# What Makes a Nanobody Fit This DUF1878 Protein?

The target is a DUF1878 domain-containing protein from Bacillaceae, and the binder is a nanobody; each chain is numbered sequentially as shown.

Target sequence: MDSIEKRLETLEYYQTLFFQMIDKNAGPFFHLVIKNGLTKEEIEGIHAICQELQSQYEDQKAQGLVIYTDLLTQFAGQLHPKLNVDETVQALLKQSLYRELMEEFSKIIHA

Starting nanobody: QVQLQESGGGLVQAGGSLRLSCTASGRTSSIIKMGWFRQAPGKDREFVAAIRWSDGSTDNAGSVKGRFTISRDNAKNTVYLQMNSLKPEDTAVYYCAARSISNPRLFREYYYWGQGTQVTVSS

The two are predicted to dock like this:
């Protein structure tokens, strides 16, 4: 059996080959986190941030609020430091993850 | 929380070329756009060019369209202004500026500014 290190090197090489074959437009957020080398735990952390903010968004919307700059500020403050905020918002939106929230964030960023 | 440092200014003959660089440091993950402004002595600061960080789309002032090209290197947090076919009227202090989410009260404006770099175009 090959050593664990040799097997990892082979898998990492396969990952680079697969990454070259993937249509970036099919999964822009997945492409972004893989490109930046985020771990499973770090990616789960991003989802946890987005899920919490989406819950707050739904509550605020139900209360009649129409301005969500505080949520975007929280997102920017909590997002993994390797990721650009605007780039991440666009990637999530294009992959239809947290769509309504990311649409609001995109509107604020591009206003 | 974002610091900008320009480089690449200097003296050049009319018709010549010059490349400005601006490197961002600090909380750069919140940058939305970076751009260049210039100010000639006794005149108002004017927009030159900008690039959106997320998709690389650019915008140029009409006075420099076709002569100046803005670009970026995401890995280095750096934007470049390639200035070709320079004219004496391009003489100014060139400022790098950034729009960022890290100041939510002012993030719609270019809040972060470099110290400026002098570009002088001799006839």
């Amino acid at each position: 059996m090959d050593s664990i290190e040799k097997r990892l090197e082979t898998l990492e090489y396969y990952q680079t080959l697969f990454f070259q074959m993937i249509d970036k437009n099919a999964g822009p957020f997945f492409h972004l986190v893989i490109k930046n080398g985020l771990t499973k735990e770090e990616i789960e952390g991003i989802h946890a941030i987005c899920q919490e903010l989406q819950s707050q968004y739904e509550d605020q919307k139900a209360q009649g609020l129409v301005i969500y700059t505080d949520l975007l500020t929280q997102f920017a403050g909590q997002l993994h430091p390797k990721l650009n905020v605007d780039e991440t918002v666009q990637a999530l939106l294009k992959q239809s993850l947290y769509r309504e929230l990311m649409e609001e964030f995109s509107k604020i960023i591009h206003a | 929380q974002v610091q900008l440092q320009e480089s690449g200014g200097g003296l050049v003959q009319a018709g010549g070329s010059l490349r400005l660089s601006c490197t961002a440091s600090g909380r750069t993950s919140s940058i939305i756009k970076m751009g260049w402004f210039r100010q000639a002595p006794g005149k108002d600061r004017e927009f030159v060019a900008a690039i959106r960080w997320s998709d690389g789309s650019t915008d140029n002032a009409g006075s420099v369209k076709g002569r100046f090209t803005i670009s970026r290197d995401n890995a280095k947090n750096t934007v470049y202004l390639q200035m070709n076919s320079l004219k004496p009227e391009d003489t100014a202090v060139y400022y790098c500026a950034a729009r960022s989410i890290s100041n939510p009260r002012l993030f719609r404006e270019y809040y972060y500014w470099g110290q400026g770099t002098q570009v002088t175009v001799s006839s």

Every structure and every verdict on binding here is computed; none comes from a laboratory measurement.

## 1. Ile31 to Asn

What happens if the first candidate swaps a greasy CDR1 side chain for a polar one, Ile31 to Asn? The mutation is predicted to diminish binding, so the starting design remains the running best. Ile31 holds the target's Asn84 through a hydrogen bond from its own backbone, which a new side chain need not remove. The model gives no reliable view of Asn31's contacts. One inference is that a polar side chain suits this spot less well than a hydrophobic one.

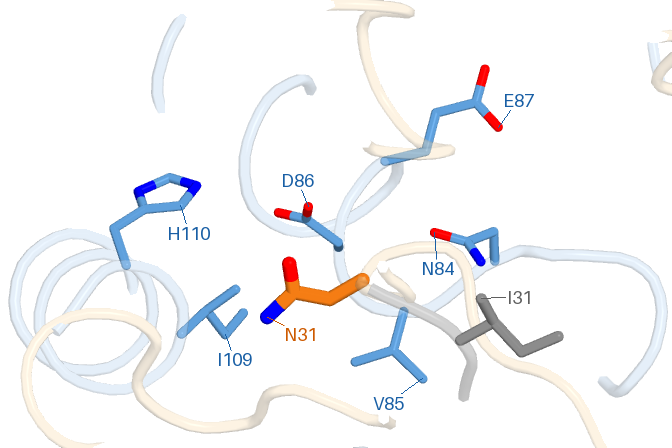
Ile31 to Asn, laid onto the earlier design's pose, with the old side chain gray, the new one orange and target residues Asn84, Val85, Asp86, Glu87, Ile109 and His110 blue. Dashes in these pictures mark polar contacts in a single prediction; the text counts only contacts that most of the models share.

## 2. Ser29 to Thr, Trp53 to Gln, Pro104 to Ile

Can three loops change together? This candidate combines Ser29 to Thr in CDR1, Trp53 to Gln in CDR2 and Pro104 to Ile in CDR3. Computed binding goes down, and the starting design stays in place. Before the change, Ser29's backbone bonds to the target's Asn84 and to the backbone of Val85, Trp53 lies against Asn84, and Pro104 only grazes Thr73. Losing Trp53's broad aromatic surface may contribute, but the new contacts are unresolved and the three effects cannot be separated.

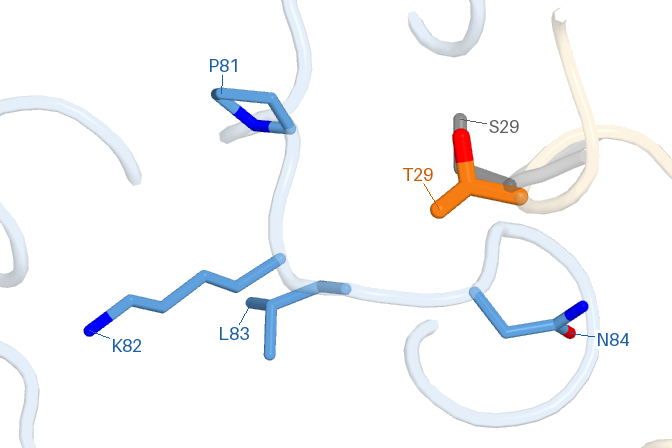
Ser29 to Thr, shown with target residues Pro81, Lys82, Leu83 and Asn84.

## 3. Ile32 to Val, Trp53 to Asn, Arg108 to Met

Does a trimmed CDR1 residue sit well with a smaller CDR2 residue and an uncharged CDR3 one? The mutations are Ile32 to Val, Trp53 to Asn and Arg108 to Met. Together they are expected to hurt binding, and the running best is unchanged. In that design Ile32 touches the target's Ile109, Trp53 covers Asn84, and Arg108 brushes Ile108 and Ala111. Val and Asn are both smaller than what they replace, so lost contact area is a reasonable suspicion, though no single mutation can be blamed.

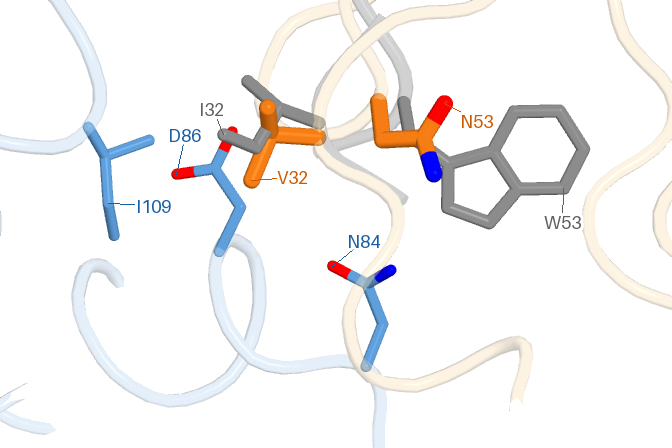
Ile32 to Val and Trp53 to Asn, shown with target residues Asn84, Asp86 and Ile109.

## 4. Arg52 to Lys

If positive charge is what matters in CDR2, can Lys stand in for Arg at position 52? This candidate tests only Arg52 to Lys, and the answer is a predicted loss; the starting design is kept. Arg52 forms a salt bridge with the target's Asp86, and also hydrogen-bonds to His110 and rests against it. Lys keeps the charge, so charge alone seems not to be enough. Probably Arg's larger, flat end group serves both partners better, although the model does not settle where Lys52 goes.

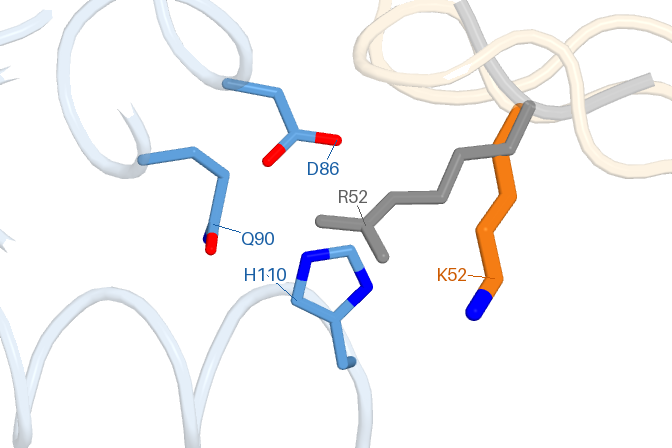
Arg52 to Lys, shown with target residues Asp86, Gln90 and His110.

## 5. Ile31 to Asp, Ser54 to Thr, Phe107 to Val

What if a negative charge enters CDR1 while CDR2 gains a methyl group and CDR3 loses an aromatic ring? The mutations are Ile31 to Asp, Ser54 to Thr and Phe107 to Val. The trio is predicted to diminish binding and is set aside. Ser54 had hydrogen-bonded to the target's Asp86 and touched Glu87, while Phe107 had covered Ile108. Asp31 puts a negative charge near those two acidic residues, where repulsion is plausible. With three mutations and no dependable new contacts, that remains one suspect among several.

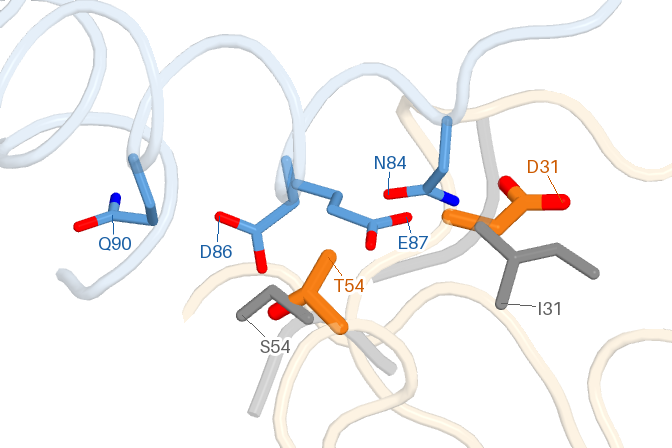
Ser54 to Thr and Ile31 to Asp, laid onto the earlier design's pose, with target residues Asn84, Asp86, Glu87 and Gln90.

## 6. Ser30 to Thr

How much can one methyl group do at the edge of CDR1? With Ser30 to Thr alone, computed binding goes up, and this candidate becomes the running best. Yet the contacts look the same before and after: residue 30 just grazes the target's Ala76 and Val85 in both designs. Both neighbors are hydrophobic, so Thr's extra methyl may be welcome there, but the contact picture itself does not show why the prediction improves.

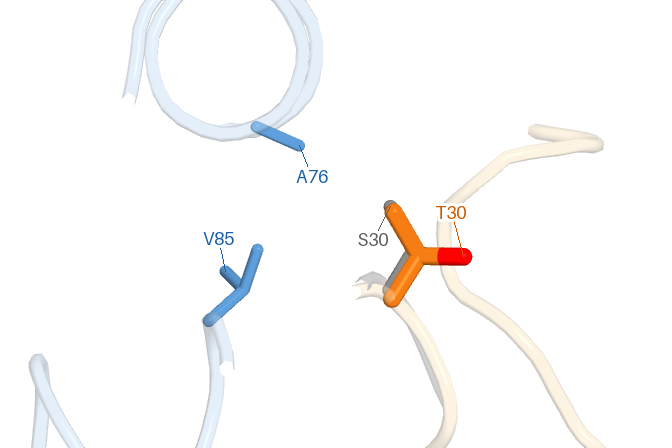
Ser30 to Thr, shown with target residues Ala76 and Val85.

## 7. Ser29 to Arg

Would a long, positively charged side chain find a partner from position 29? The candidate makes one mutation, Ser29 to Arg, on the design that now carries Thr30. It is expected to hurt, and the running best stands. Ser29 is small, and its backbone bonds directly to the target's Asn84 and Val85. A bulky Arg may disturb that close approach, though its own contacts cannot be read with confidence.

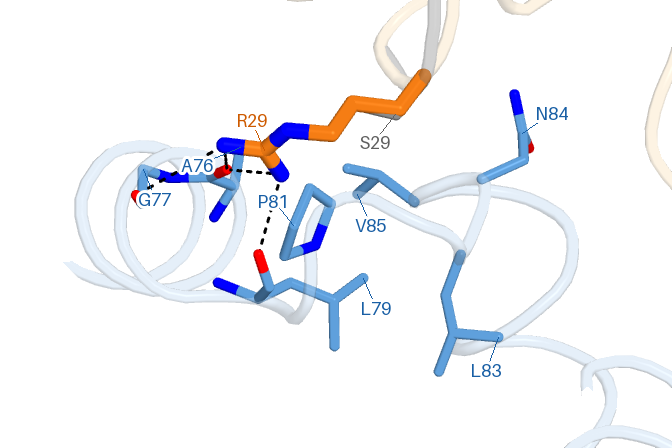
Ser29 to Arg, shown with target residues Ala76, Gly77, Leu79, Pro81, Leu83, Asn84 and Val85.

## 8. Ile31 to Gln, Arg52 to Asn, Ser54 to Lys

Can the positive charge in CDR2 move from position 52 to position 54? This candidate pairs Arg52 to Asn with Ser54 to Lys, and adds Ile31 to Gln in CDR1. The result is a large predicted loss, so nothing is carried forward. Asn52 has no charge with which to keep Arg52's salt bridge to the target's Asp86. Lys54 is positive and near acidic residues, but it evidently does not rescue the set. How the loss divides among the three mutations is unknown.

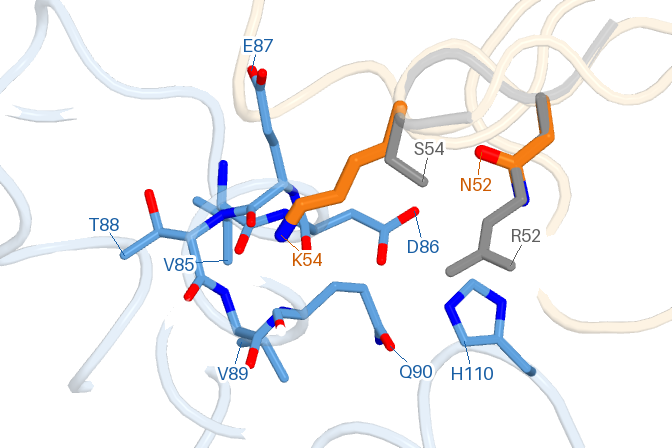
Ser54 to Lys and Arg52 to Asn, laid onto the earlier design's pose, with target residues Val85, Asp86, Glu87, Thr88, Val89, Gln90 and His110.

## 9. Ile101 to Asn

What does CDR3 need at position 101: shape alone, or grease as well? Ile101 to Asn, tried by itself, sends computed binding down by a wide margin, and the running best keeps its Ile. That Ile nestles among the target's Leu72, Ala76, Val85 and Ile109, all hydrophobic. Asn is similar in size but polar, so the likely penalty is burying a polar group where a hydrophobic one belongs.

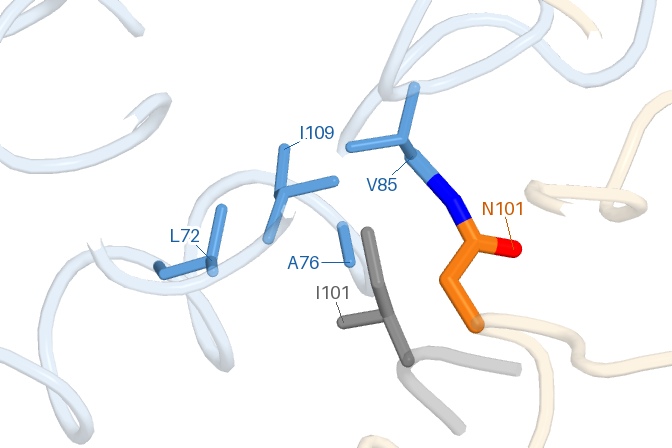
Ile101 to Asn, shown with target residues Leu72, Ala76, Val85 and Ile109.

## 10. Ser29 to Asn

Position 29 returns, now with a compact polar side chain: what does Ser29 to Asn do? This single mutation is predicted to boost binding, and it joins Thr30 in the running best. The backbone bonds to the target's Asn84 and Val85 remain. Asn29's side chain adds a hydrogen bond to the backbone of Leu83 and a contact with Pro81. Elsewhere, Arg52 loses its packing against His110 and Phe107 its touch on Thr69. The new polar bond plausibly outweighs those losses.

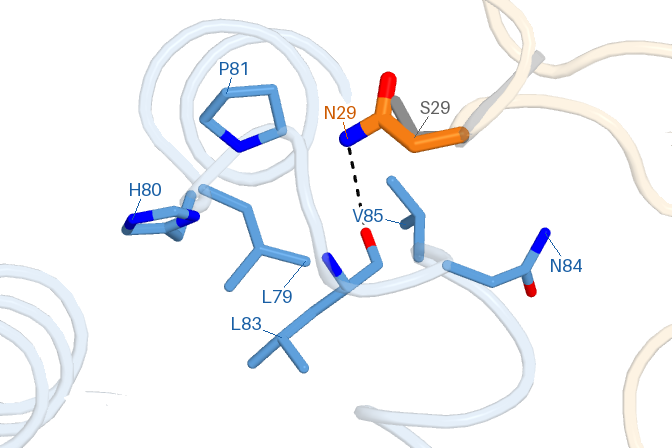
Ser29 to Asn, shown with target residues Leu79, His80, Pro81, Leu83, Asn84 and Val85.

## 11. Ile32 to Leu, Ile101 to Tyr, Ser102 to Gly

Could a large aromatic ring fill the space around position 101 better than Ile? The candidate carries Ile101 to Tyr, Ile32 to Leu and Ser102 to Gly. Together they are expected to hurt badly, and the running best is retained. Ile101 there touches the target's Leu72, Val85 and Ile109, Ile32 also meets Ile109, and Ser102 has no steady contact. Tyr is bulkier and carries a polar hydroxyl, so it may fit this hydrophobic site poorly, but the mutations are not tested apart.

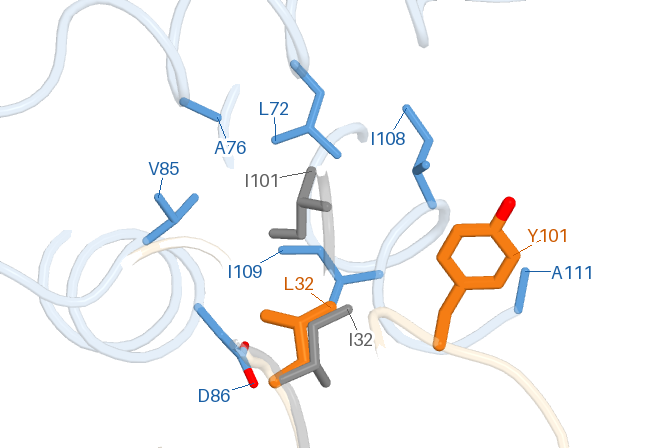
Ile101 to Tyr and Ile32 to Leu, laid onto the earlier design's pose, with target residues Leu72, Ala76, Val85, Asp86, Ile108, Ile109 and Ala111.

## 12. Ser54 to Asn, Ser102 to Tyr, Pro104 to Arg

Can new side chains in CDR2 and CDR3 reach more of the target? Here Ser54 to Asn, Ser102 to Tyr and Pro104 to Arg arrive together. Computed binding falls sharply, and the mutations are dropped. Asn54 keeps the hydrogen bond to the target's Asp86 and still touches Glu87, while Tyr102 gains Thr73. But Arg104 loses Pro104's contact with Thr73, Asn29 leaves Pro81, and Phe107 leaves Ile108. The losses may outweigh the gain, with no one mutation singled out.

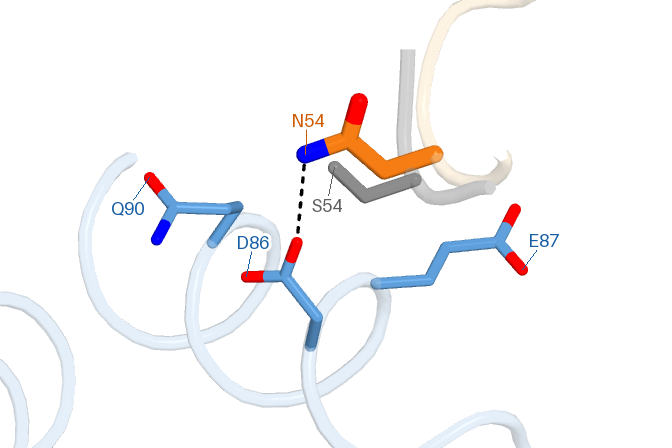
Ser54 to Asn, shown with target residues Asp86, Glu87 and Gln90.

## 13. Phe107 to Leu

Does position 107 need an aromatic ring, or simply something hydrophobic? Phe107 to Leu, on its own, leaves computed binding about level, and the running best keeps Phe. Both side chains rest against the target's Ile108. A plausible reading is that hydrophobic character matters more here than the ring.

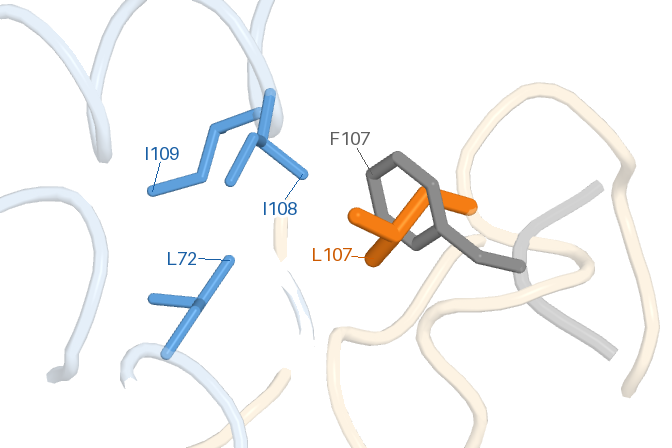
Phe107 to Leu, shown with target residues Leu72, Ile108 and Ile109.

## 14. Ser57 to Thr, Ser100 to Ala, Tyr111 to Thr

Can mutations matter where the binder has no steady hold on the target? This candidate changes Ser57 to Thr in CDR2, and Ser100 to Ala and Tyr111 to Thr in CDR3. The set is predicted to boost binding and becomes the running best. None of the three gains a steady contact of its own. Instead, Arg52 now rests against the target's His110, and Ile101 reaches Ala76. An indirect effect on the loops is possible, but the contacts do not show which mutation is responsible.

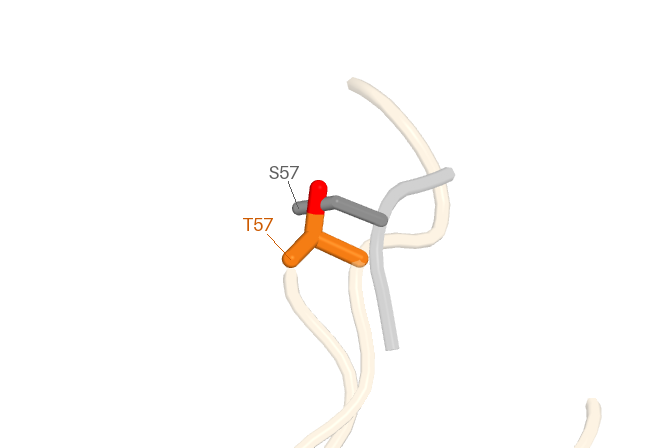
Ser57 to Thr, with no target residue close enough to be drawn.

## 15. Thr28 to Leu, Met34 to Ile, Phe107 to Leu

What does Leu107 do in new company? It returns with Thr28 to Leu and Met34 to Ile, both in CDR1. The combination brings a predicted gain, and all three mutations are carried forward. Leu107 keeps the target's Thr69 and Ile108, exchanging Leu72 for Thr73. Leu28 still only brushes Asn84, and Ile34 has no steady contact. Elsewhere, Arg99's side chain gains a hydrogen bond to the backbone of Ile108 and Ile101 gains Thr73, while Trp53 loses Asn84. The added contacts may help, but credit belongs to the set.

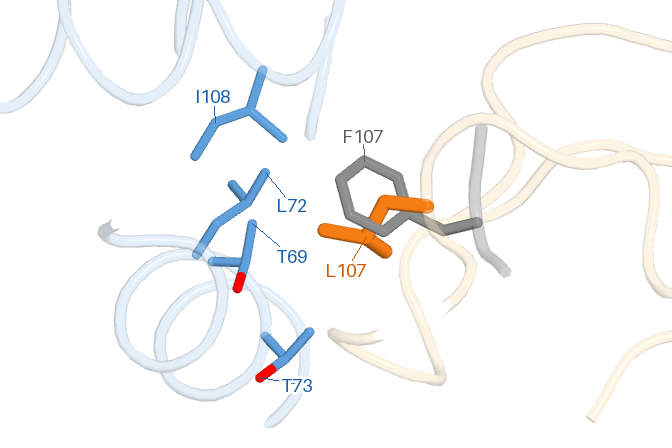
Phe107 to Leu, shown with target residues Thr69, Leu72, Thr73 and Ile108.

## 16. Leu107 to Glu

And if position 107 becomes charged? Leu107 to Glu, alone, is expected to hurt, so the running best keeps Leu. Leu107's contacts with the target's Thr69, Thr73 and Ile108 all disappear, and Ile101 loses Thr73 as well. A negative charge is probably a poor match for a site where the binder offers hydrophobic surface.

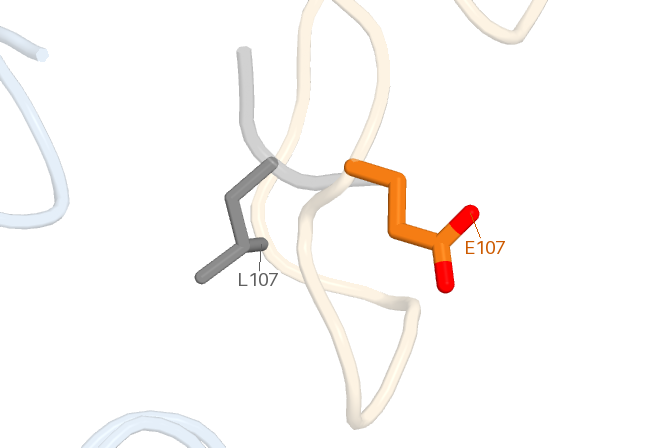
Leu107 to Glu, with the old binder laid onto the new pose and no target residue close enough to be drawn.

## What this target wants from a binder

The overall best is the candidate that brings in Leu28, Ile34 and Leu107, on top of Asn29, Thr30, Thr57, Ala100 and Thr111. Its predicted binding is far better than the starting design's.

Final nanobody: QVQLQESGGGLVQAGGSLRLSCTASGRLNTIIKIGWFRQAPGKDREFVAAIRWSDGTTDNAGSVKGRFTISRDNAKNTVYLQMNSLKPEDTAVYYCAARAISNPRLLREYTYWGQGTQVTVSS

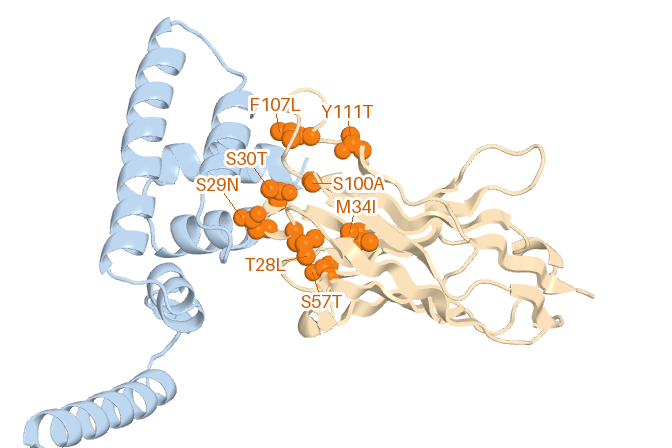
The whole final complex, with the target pale blue, the binder pale orange and the side chains that differ from the start shown as orange spheres.

Where should a designer begin? The predictions favor a hydrophobic center in CDR3. Ile101 sits among the target's Leu72, Thr73, Ala76, Val85 and Ile109; Asn there is costly by itself, and Tyr fails in company. Position 107 accepts Phe or Leu but not Glu, and Val remains untested alone.

Around that center, the predictions favor precise polar contacts. Asn29 suits the target's Leu83 and Asn84 region better than Ser, while Arg does worse than Ser. Arg52 should stay: it pairs with Asp86 and bonds to His110, and Lys is no equal substitute. Ser54 also bonds to Asp86, and every set that replaces it does worse, though never in isolation.

Ile31 is best left hydrophobic: Asn hurts alone, and Asp and Gln appear only in losing sets. Ile32, Trp53 and Pro104 also deserve caution, with the same doubt about combined mutations. Thr30 is a favorable small change, and the gains from residues without steady contacts show that a contact list does not explain everything.